# Side-chain edits in an antibody Fv against a MoaF-like domain

The target was a MoaF-like domain-containing protein, of which the sequence used may represent a single domain.

Target sequence: MTAPLPGFAGHTYLFQVDNGAAFRNAYSADGTRLRWEGLGESAGQWDDVALHVAEVGPQLYFVSWTESSGLTVSHVMDLAKLTVRAFWTYEGEGGRVGELHTGTLEQVV

The site lay mostly on β-strands, where nonpolar Leu14, Trp46 and Val108 were interspersed with charged Arg24, Arg35, Glu37 and Glu106. A loop supplied Leu39 and Ala43.

Starting binder: VH: QVELVQSGAEVKKPGESLKISCKGSGYTPKFYKIGWVRQAPGKGLEWMGEILIDHSIIEYSPSFQGQVTISADKSISTAYLQWSSLKASDTAMYYCARSSLEVFDEVYWGQGTLVTVSS VL: DIALTQPASVSGSPGQSITISCTGTSSDDKDFDFVSWYQQHPGKAPKLMIYEVSKRPSGVSNRFSGSKSGNTASLTISGLQAEDEADYYCSSGAFPRIIGVFGGGTKLTVL

Folding the sequences together gives this model.
Amino acid sequence: MTAPLPGFAGHTYLFQVDNGAAFRNAYSADGTRLRWEGLGESAGQWDDVALHVAEVGPQLYFVSWTESSGLTVSHVMDLAKLTVRAFWTYEGEGGRVGELHTGTLEQVV
Amino acid sequence: QVELVQSGAEVKKPGESLKISCKGSGYTPKFYKIGWVRQAPGKGLEWMGEILIDHSIIEYSPSFQGQVTISADKSISTAYLQWSSLKASDTAMYYCARSSLEVFDEVYWGQGTLVTVSS
Amino acid sequence: DIALTQPASVSGSPGQSITISCTGTSSDDKDFDFVSWYQQHPGKAPKLMIYEVSKRPSGVSNRFSGSKSGNTASLTISGLQAEDEADYYCSSGAFPRIIGVFGGGTKLTVL
Repeated sequence: MTAPLPGFAGHTYLFQVDNGAAFRNAYSADGTRLRWEGLGESAGQWDDVALHVAEVGPQLYFVSWTESSGLTVSHVMDLAKLTVRAFWTYEGEGGRVGELHTGTLEQVV
Repeated sequence: QVELVQSGAEVKKPGESLKISCKGSGYTPKFYKIGWVRQAPGKGLEWMGEILIDHSIIEYSPSFQGQVTISADKSISTAYLQWSSLKASDTAMYYCARSSLEVFDEVYWGQGTLVTVSS
Repeated sequence: DIALTQPASVSGSPGQSITISCTGTSSDDKDFDFVSWYQQHPGKAPKLMIYEVSKRPSGVSNRFSGSKSGNTASLTISGLQAEDEADYYCSSGAFPRIIGVFGGGTKLTVL
């Protein structure tokens, strides 16, 4: 018996972040990759990334990746509550910046 | 049956404001968008922007950012395109079109609203 | 962001095949995973003929096909008929929209 797939595997979600950003996040069938695409003011931005995933509770996942831009993202995805906490890190003008965001998700497909 | 009905033709003068509408009827899924497309007389199609209705997520074409306002009233399934100050170059046919985040094989078009801006 | 270039006109005889090109200014061919094609007859709203490069909506004839190579998408119409005479537009943009930046349009004349 292999480990069960993450609950987000093969699904697509609309993410809305507390800073007004919105994204369409499409997860691969095996749950190992994400294609995200900006919506609204973030339109035209996108990446396809490999995921590091740990199940940390029932329907609760710690999901992390790095982007070609150097941005690193970690999510705590709660599929029971349809919430996300997201930590973004990147190089800012004054050194490394870390930002904590909260958001919601809705399953599209 | 899904139908998009746009407000009637407009004859305006430069400097006047205008708000035109696109009302949907029939089934309205949660993840649908209304886009606006301009076609000046004898010219091609120009995408202006779109709104994901129930979430008020708006994208503008760079060519139209700051020149128009896209909005919606989801309680009456209606999207709007609005100018604060019309120019003669705004004379065109304006179409609304409905699409979806869920499926990509259907687009529903309104009948068009002719806007004429002349002195 | 992306500008789409189409020929101004193409022509063909009934029964022939023709191809309309749509070339983007971006060198990233991922921009062309989501190209759509629209047909517009005079005085009418556009009609979706092809989405996601090569897929046909229900009710669109299999005489219409789409493809891409690099930053160029193509619409091919086989077995030309008089009613195919119209303007054709490609449209591209960030997925998931199928209406985005339009090309300048191509007038198809059936001779």

Binder residues carry the prefix H: (heavy chain) or L: (light chain), and target residues carry none. Numbering is sequential along each chain. All structures and binding outcomes here were computed, and none was measured.

In the starting model, H:Lys30, H:Phe31 and H:His55 gathered around Glu106, while the light chain reached Arg24, Arg35, Glu37, Leu39 and Trp46. Each variant was built on and compared with the template, meaning the best design up to that point.

## 1. Aspartate in place of H:Leu101

With aspartate in place of H:Leu101, predicted affinity came out far behind that of the template. This CDR-H3 leucine had only grazed Arg24 and Val108, yet the variant could not be placed reliably on the target. A short, charged side chain may have been costly to desolvate beside Val108.

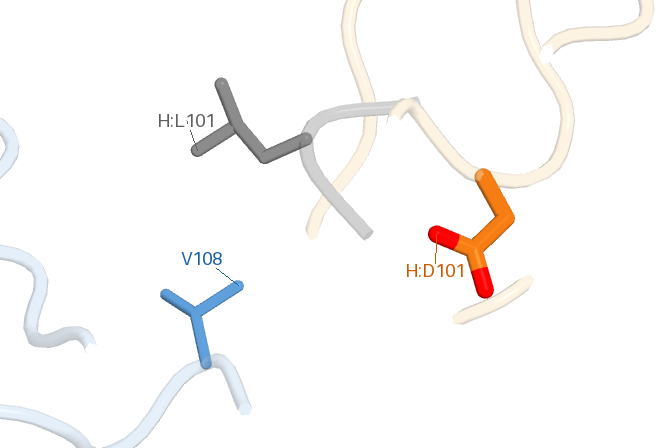
Aspartate (orange) in place of H:Leu101 (gray) is shown with target Val108 (blue), the variant overlaid on the earlier pose. The close-ups each come from a single predicted structure, whose polar contacts are dashed; the discussion ignores those that don't recur across predictions.

## 2. Isoleucine in place of L:Lys30

Isoleucine in place of L:Lys30 sharply lowered predicted affinity. The CDR-L1 lysine had rested against Trp46, and without it no dependable binding orientation emerged. A long, flexible side chain can lie along an indole ring while keeping its charged tip in water, an arrangement that short, branched isoleucine probably could not imitate.

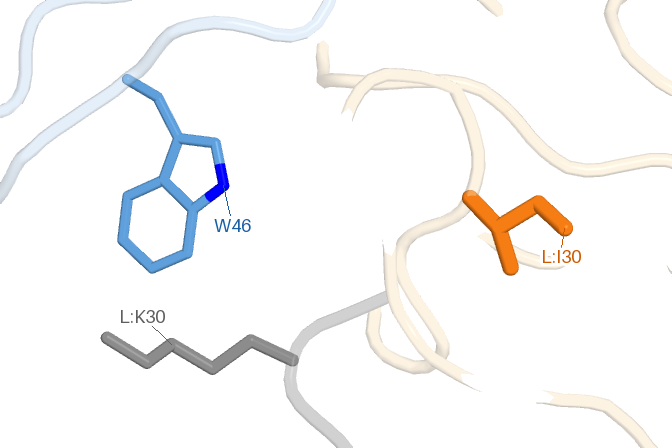
Isoleucine in place of L:Lys30 is shown with Trp46, the variant overlaid on the earlier pose.

## 3. Glycine in place of L:Phe95

The computed effect of glycine in place of L:Phe95 was strongly positive, and this variant became the template. The CDR-L3 phenylalanine had pressed against Arg24 and Glu37, whereas glycine merely brushed Trp46.

The gains appeared elsewhere. H:Leu101 settled against Arg24 as L:Pro96 left it, H:Glu102 met Val108, and L:Asp31 formed a hydrogen bond to Trp46. Removing the ring, or freeing the backbone, probably let both chains seat better. A residue can thus touch the target and still hinder the overall fit.

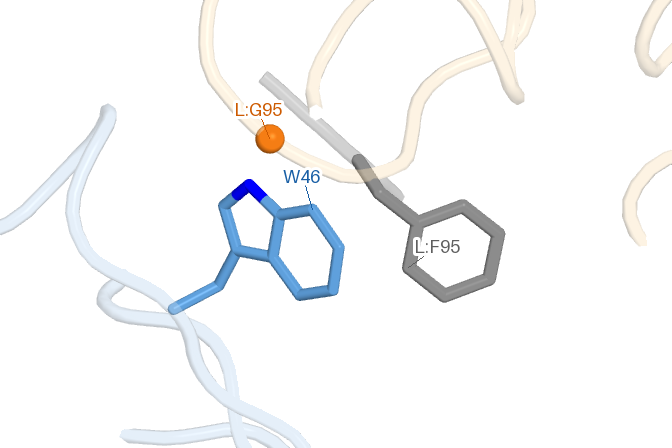
Glycine in place of L:Phe95 is shown with Trp46, the old binder overlaid on the new pose.

## 4. Leucine in place of H:Phe31

For leucine in place of H:Phe31, binding was expected to fall. The CDR-H1 ring had spanned Leu14, Glu106 and Val108, but leucine retained only Val108. Although H:Lys30 gained contact with Val108, H:Leu101 and H:Glu102 lost it, and H:Leu101 also left Leu39. The smaller side chain apparently covered this patch less well.

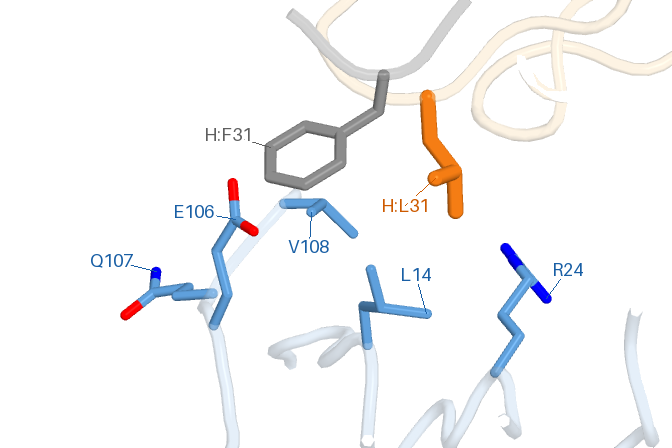
Leucine in place of H:Phe31 is shown with Leu14, Arg24, Glu106, Gln107 and Val108.

## 5. Phenylalanine in place of H:Leu101

The variant with phenylalanine in place of H:Leu101 was predicted to engage the target less strongly than the template did. The ring kept leucine's contacts with Arg24, Leu39 and Val108 and added Leu14, while H:Glu102 reached Thr12. However, the hydrogen bond from the H:Leu101 backbone to Arg24 disappeared, suggesting that the extra bulk displaced the loop.

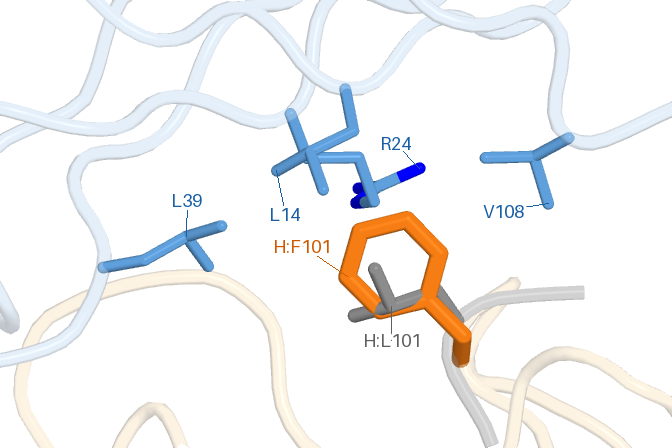
Phenylalanine in place of H:Leu101 is shown with Leu14, Arg24, Leu39 and Val108.

## 6. Glycine in place of H:Asp105

When glycine in place of H:Asp105 was modeled, the complex was destabilized. Neither residue made lasting contact with the target, but H:Leu101, in the same loop, lost its packing against Leu39 and Val108. The effect was probably indirect, with flexible glycine loosening the conformation of CDR-H3.

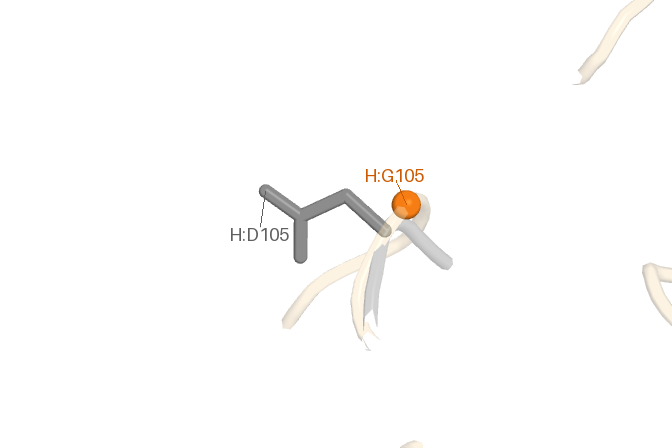
Glycine in place of H:Asp105 is shown with no target residue near enough to draw.

## 7. Isoleucine in place of H:Phe31

With isoleucine in place of H:Phe31, computed affinity came out behind that of the template. Both side chains lay against Leu14, Glu106 and Val108, so the contacts did not explain the difference. A flat ring may simply have matched the surface more closely than a branched chain.

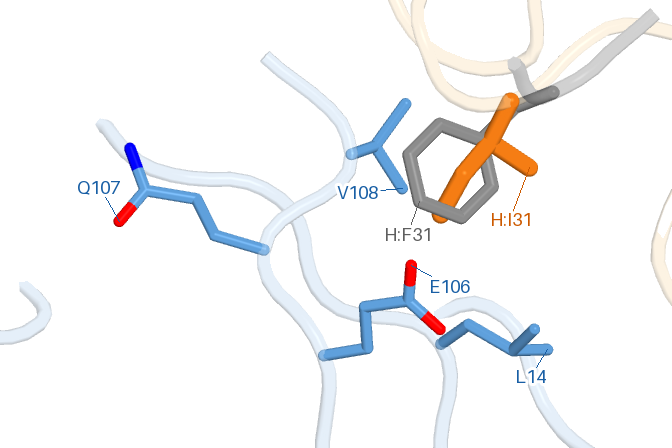
Isoleucine in place of H:Phe31 is shown with Leu14, Glu106, Gln107 and Val108.

## 8. Threonine in place of H:Phe31 and isoleucine in place of L:Phe34

Threonine in place of H:Phe31, together with isoleucine in place of L:Phe34, greatly lowered predicted affinity. Threonine held Val108 but gave up Leu14 and Glu106. In CDR-L1, the phenylalanine had covered Arg35 and Trp46, whereas isoleucine scarcely reached Arg35. H:Leu101 also lost Val108, and L:Asp31 lost its hydrogen bond to Trp46. Both edits removed aromatic surface, and their shares of the loss could not be separated.

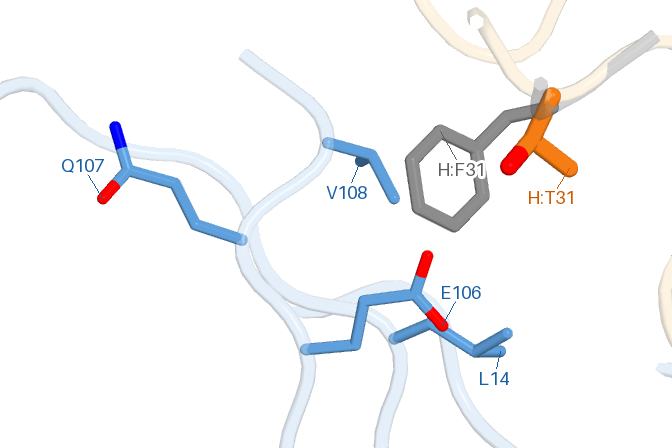
Threonine in place of H:Phe31 is shown with Leu14, Glu106, Gln107 and Val108.

## 9. Threonine in place of H:Ser99 and arginine in place of L:Lys30

Threonine in place of H:Ser99 and arginine in place of L:Lys30 together had a positive effect on predicted binding, and both entered the template. Neither serine nor threonine, at the base of CDR-H3, touched the target consistently. Arginine preserved the lysine's packing against Trp46 and its salt bridge with Asp47, though not its hydrogen bond to the Trp46 backbone. These contacts did not account for the gain, and neither edit could be credited alone.

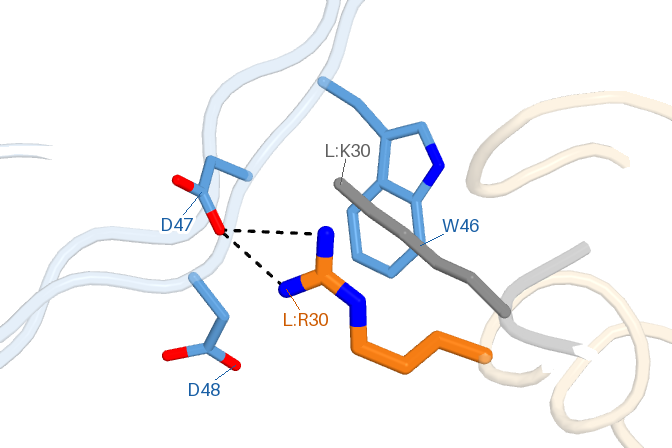
Arginine in place of L:Lys30 is shown with Trp46, Asp47 and Asp48.

## 10. Asparagine in place of H:Leu101

For asparagine in place of H:Leu101, binding was expected to fall steeply. A hydrogen bond to Glu37 replaced leucine's backbone bond to Arg24 and its packing against Arg24 and Leu39. H:Lys30 and H:Phe31 both lost Glu106, and H:Glu102 lost Val108. Since asparagine is neutral and near leucine in size, its polarity was the likely cause.

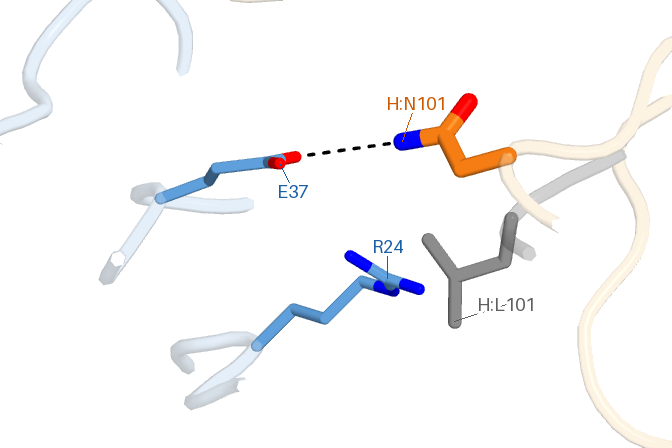
Asparagine in place of H:Leu101 is shown with Arg24 and Glu37, the old binder overlaid on the new pose.

## 11. Glutamate in place of H:Leu101

The variant with glutamate in place of H:Leu101 was predicted to engage the target far less strongly than the template did. Glutamate lay against Arg24 and formed a salt bridge with it, but the backbone hydrogen bond and the Leu39 contact were gone. H:Phe31 shifted from Glu106 to Arg24 and Leu39, and H:Glu102 left Val108 and Val109. Pairing the charges apparently could not repay the loss of leucine's nonpolar fit.

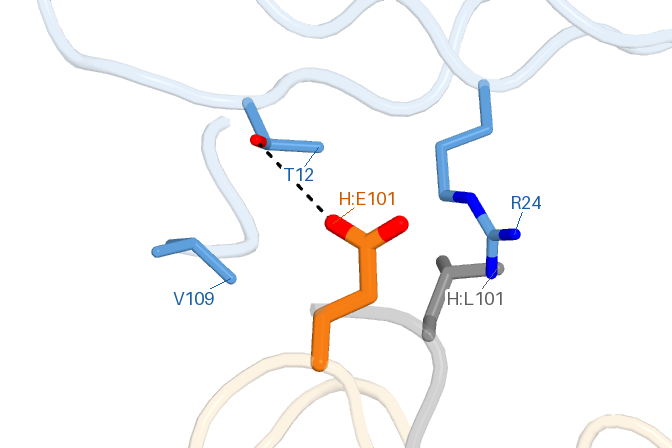
Glutamate in place of H:Leu101 is shown with Thr12, Arg24 and Val109, the old binder overlaid on the new pose.

## 12. Phenylalanine in place of H:Ile57

When phenylalanine in place of H:Ile57 was modeled, the complex was destabilized. The CDR-H2 isoleucine had leaned on Leu39, and the ring extended that contact to Gln16, Ala22 and Gly40. Meanwhile H:Leu101 lost Leu39, so the broader local contact may have come at the expense of CDR-H3 packing.

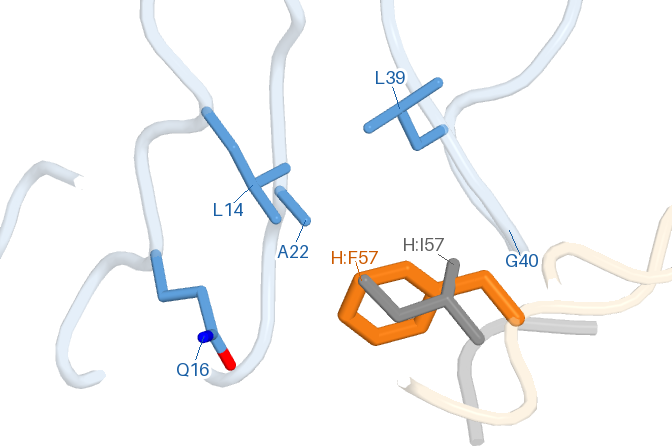
Phenylalanine in place of H:Ile57 is shown with Leu14, Gln16, Ala22, Leu39 and Gly40.

## 13. Tyrosine in place of H:Phe104

With tyrosine in place of H:Phe104, predicted affinity came out ahead, and the variant became the template. This CDR-H3 ring still rested on Arg24, but now also met Glu37 and formed a hydrogen bond with it. The added hydroxyl probably helped because it offered the carboxylate a donor while leaving the existing packing intact.

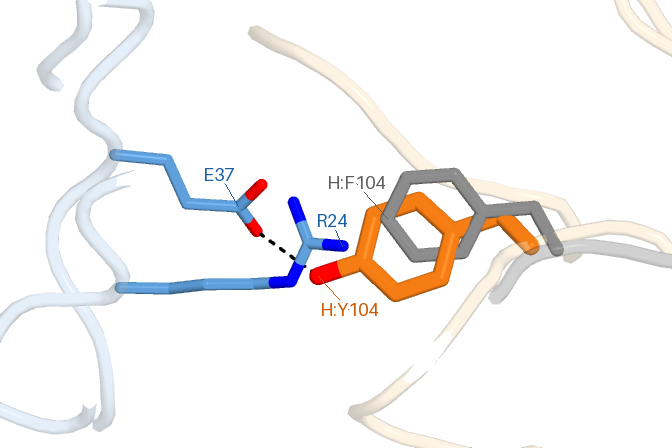
Tyrosine in place of H:Phe104 is shown with Arg24 and Glu37.

## 14. Serine in place of L:Pro96

Serine in place of L:Pro96 greatly lowered computed affinity. The CDR-L3 proline had nestled against Arg35, Glu37 and Trp46, whereas the serine variant yielded no trustworthy arrangement on the target. Proline supplies both a nonpolar ring and a restrained backbone, and the restraint may have mattered especially beside flexible L:Gly95.

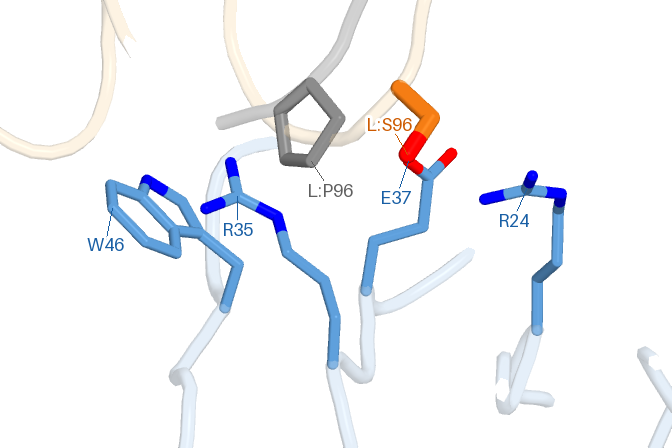
Serine in place of L:Pro96 is shown with Arg24, Arg35, Glu37 and Trp46.

## 15. Histidine in place of H:Phe31

The predicted effect of histidine in place of H:Phe31 was negative. Histidine kept the packing against Glu106 and Val108 and added a hydrogen bond to Glu106. Nearby, H:Leu52 met Leu14 and H:His55 bonded to Gln16. However, H:Asp54 came close to the like charge of Glu106, L:Asp31 lost its bond to Trp46, and L:Pro96 left Arg35. Repulsion and poorer light-chain contact may have outweighed the gains.

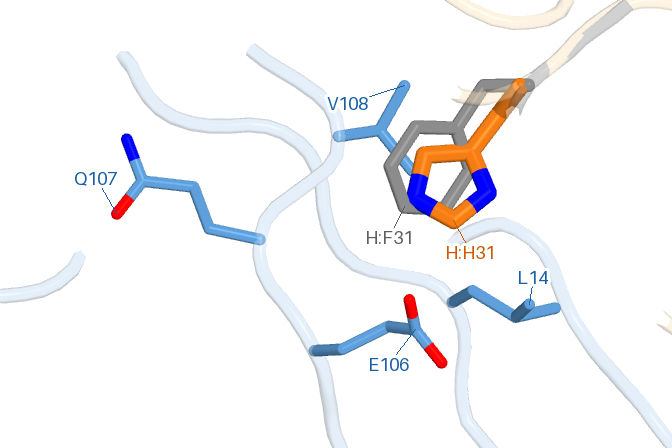
Histidine in place of H:Phe31 is shown with Leu14, Glu106, Gln107 and Val108.

## 16. Phenylalanine in place of H:Glu59 and aspartate in place of H:Leu101

For phenylalanine in place of H:Glu59 combined with aspartate in place of H:Leu101, binding was expected to fall sharply. The CDR-H2 glutamate had touched Ala43, and the leucine had bridged Arg24, Leu39 and Val108. The variant's placement was too uncertain to assign contacts. Aspartate alone had been very damaging in variant 1 and could explain this result, leaving the phenylalanine's effect unknown.

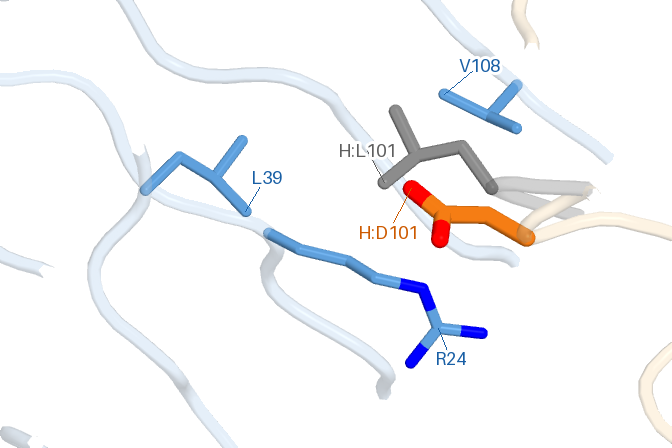
Aspartate in place of H:Leu101 is shown with Arg24, Leu39 and Val108, the variant overlaid on the earlier pose.

## 17. Phenylalanine in place of H:Leu52

The variant with phenylalanine in place of H:Leu52 was predicted to engage the target much less strongly than the template did. The CDR-H2 leucine had only skimmed Leu14, and the ring made fuller contact with it, which did not explain the loss. Crowding within the binder was one possibility.

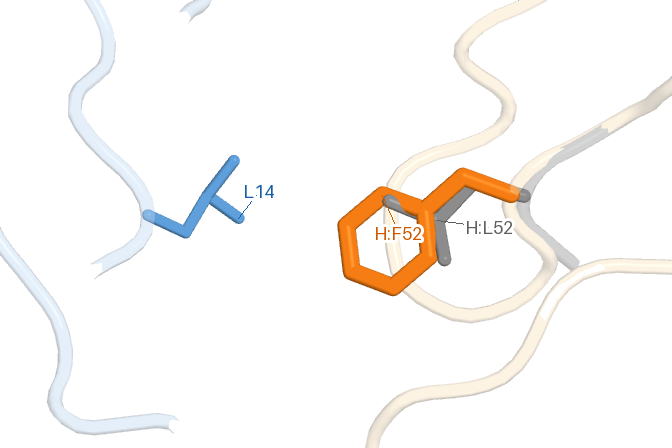
Phenylalanine in place of H:Leu52 is shown with Leu14.

## The final design and what the predictions favored

Variant 13 was the best overall, with a confidently modeled interface and predicted binding far better than at the start. It carried H:Thr99, H:Tyr104, L:Arg30 and L:Gly95.

Final binder: VH: QVELVQSGAEVKKPGESLKISCKGSGYTPKFYKIGWVRQAPGKGLEWMGEILIDHSIIEYSPSFQGQVTISADKSISTAYLQWSSLKASDTAMYYCARTSLEVYDEVYWGQGTLVTVSS VL: DIALTQPASVSGSPGQSITISCTGTSSDDRDFDFVSWYQQHPGKAPKLMIYEVSKRPSGVSNRFSGSKSGNTASLTISGLQAEDEADYYCSSGAGPRIIGVFGGGTKLTVL

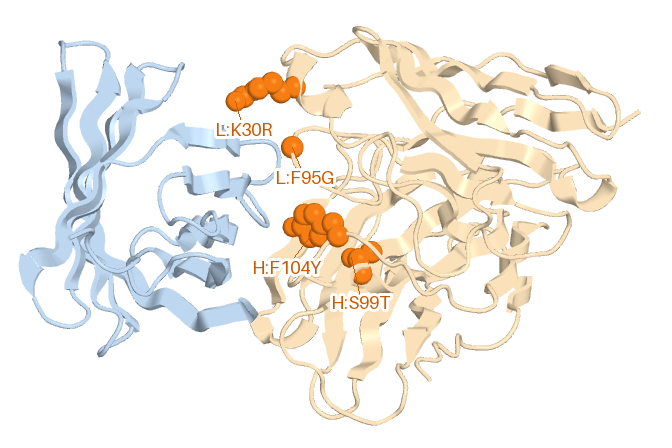
The final complex is shown with the target pale blue, the binder pale orange and the side chains that differ from the start as orange spheres.

In the heavy chain, the predictions favored a medium-sized nonpolar residue, H:Leu101, against Arg24, Leu39 and Val108, with its backbone and that of H:Glu102 hydrogen-bonded to Arg24. They preferred a ring bearing a donor for Glu37, as in H:Tyr104, and a nonpolar ring over Glu106 and Val108, as in H:Phe31. H:Lys30 and H:His55 also paired with Glu106, although neither was varied.

In the light chain, they favored a long, positive side chain such as L:Arg30 beside Trp46 and Asp47, and the compact pair L:Gly95 and L:Pro96. The ring of L:Phe34 covered Arg35 and Trp46, but was never edited alone.

The changes to avoid, by these predictions, were polar or acidic replacements for H:Leu101, glycine at H:Asp105, serine at L:Pro96, and bulky phenylalanine at H:Leu52, H:Ile57, H:Leu101 or L:Gly95. An added contact was no guarantee of stronger predicted binding, particularly when it disturbed the fit of neighboring residues.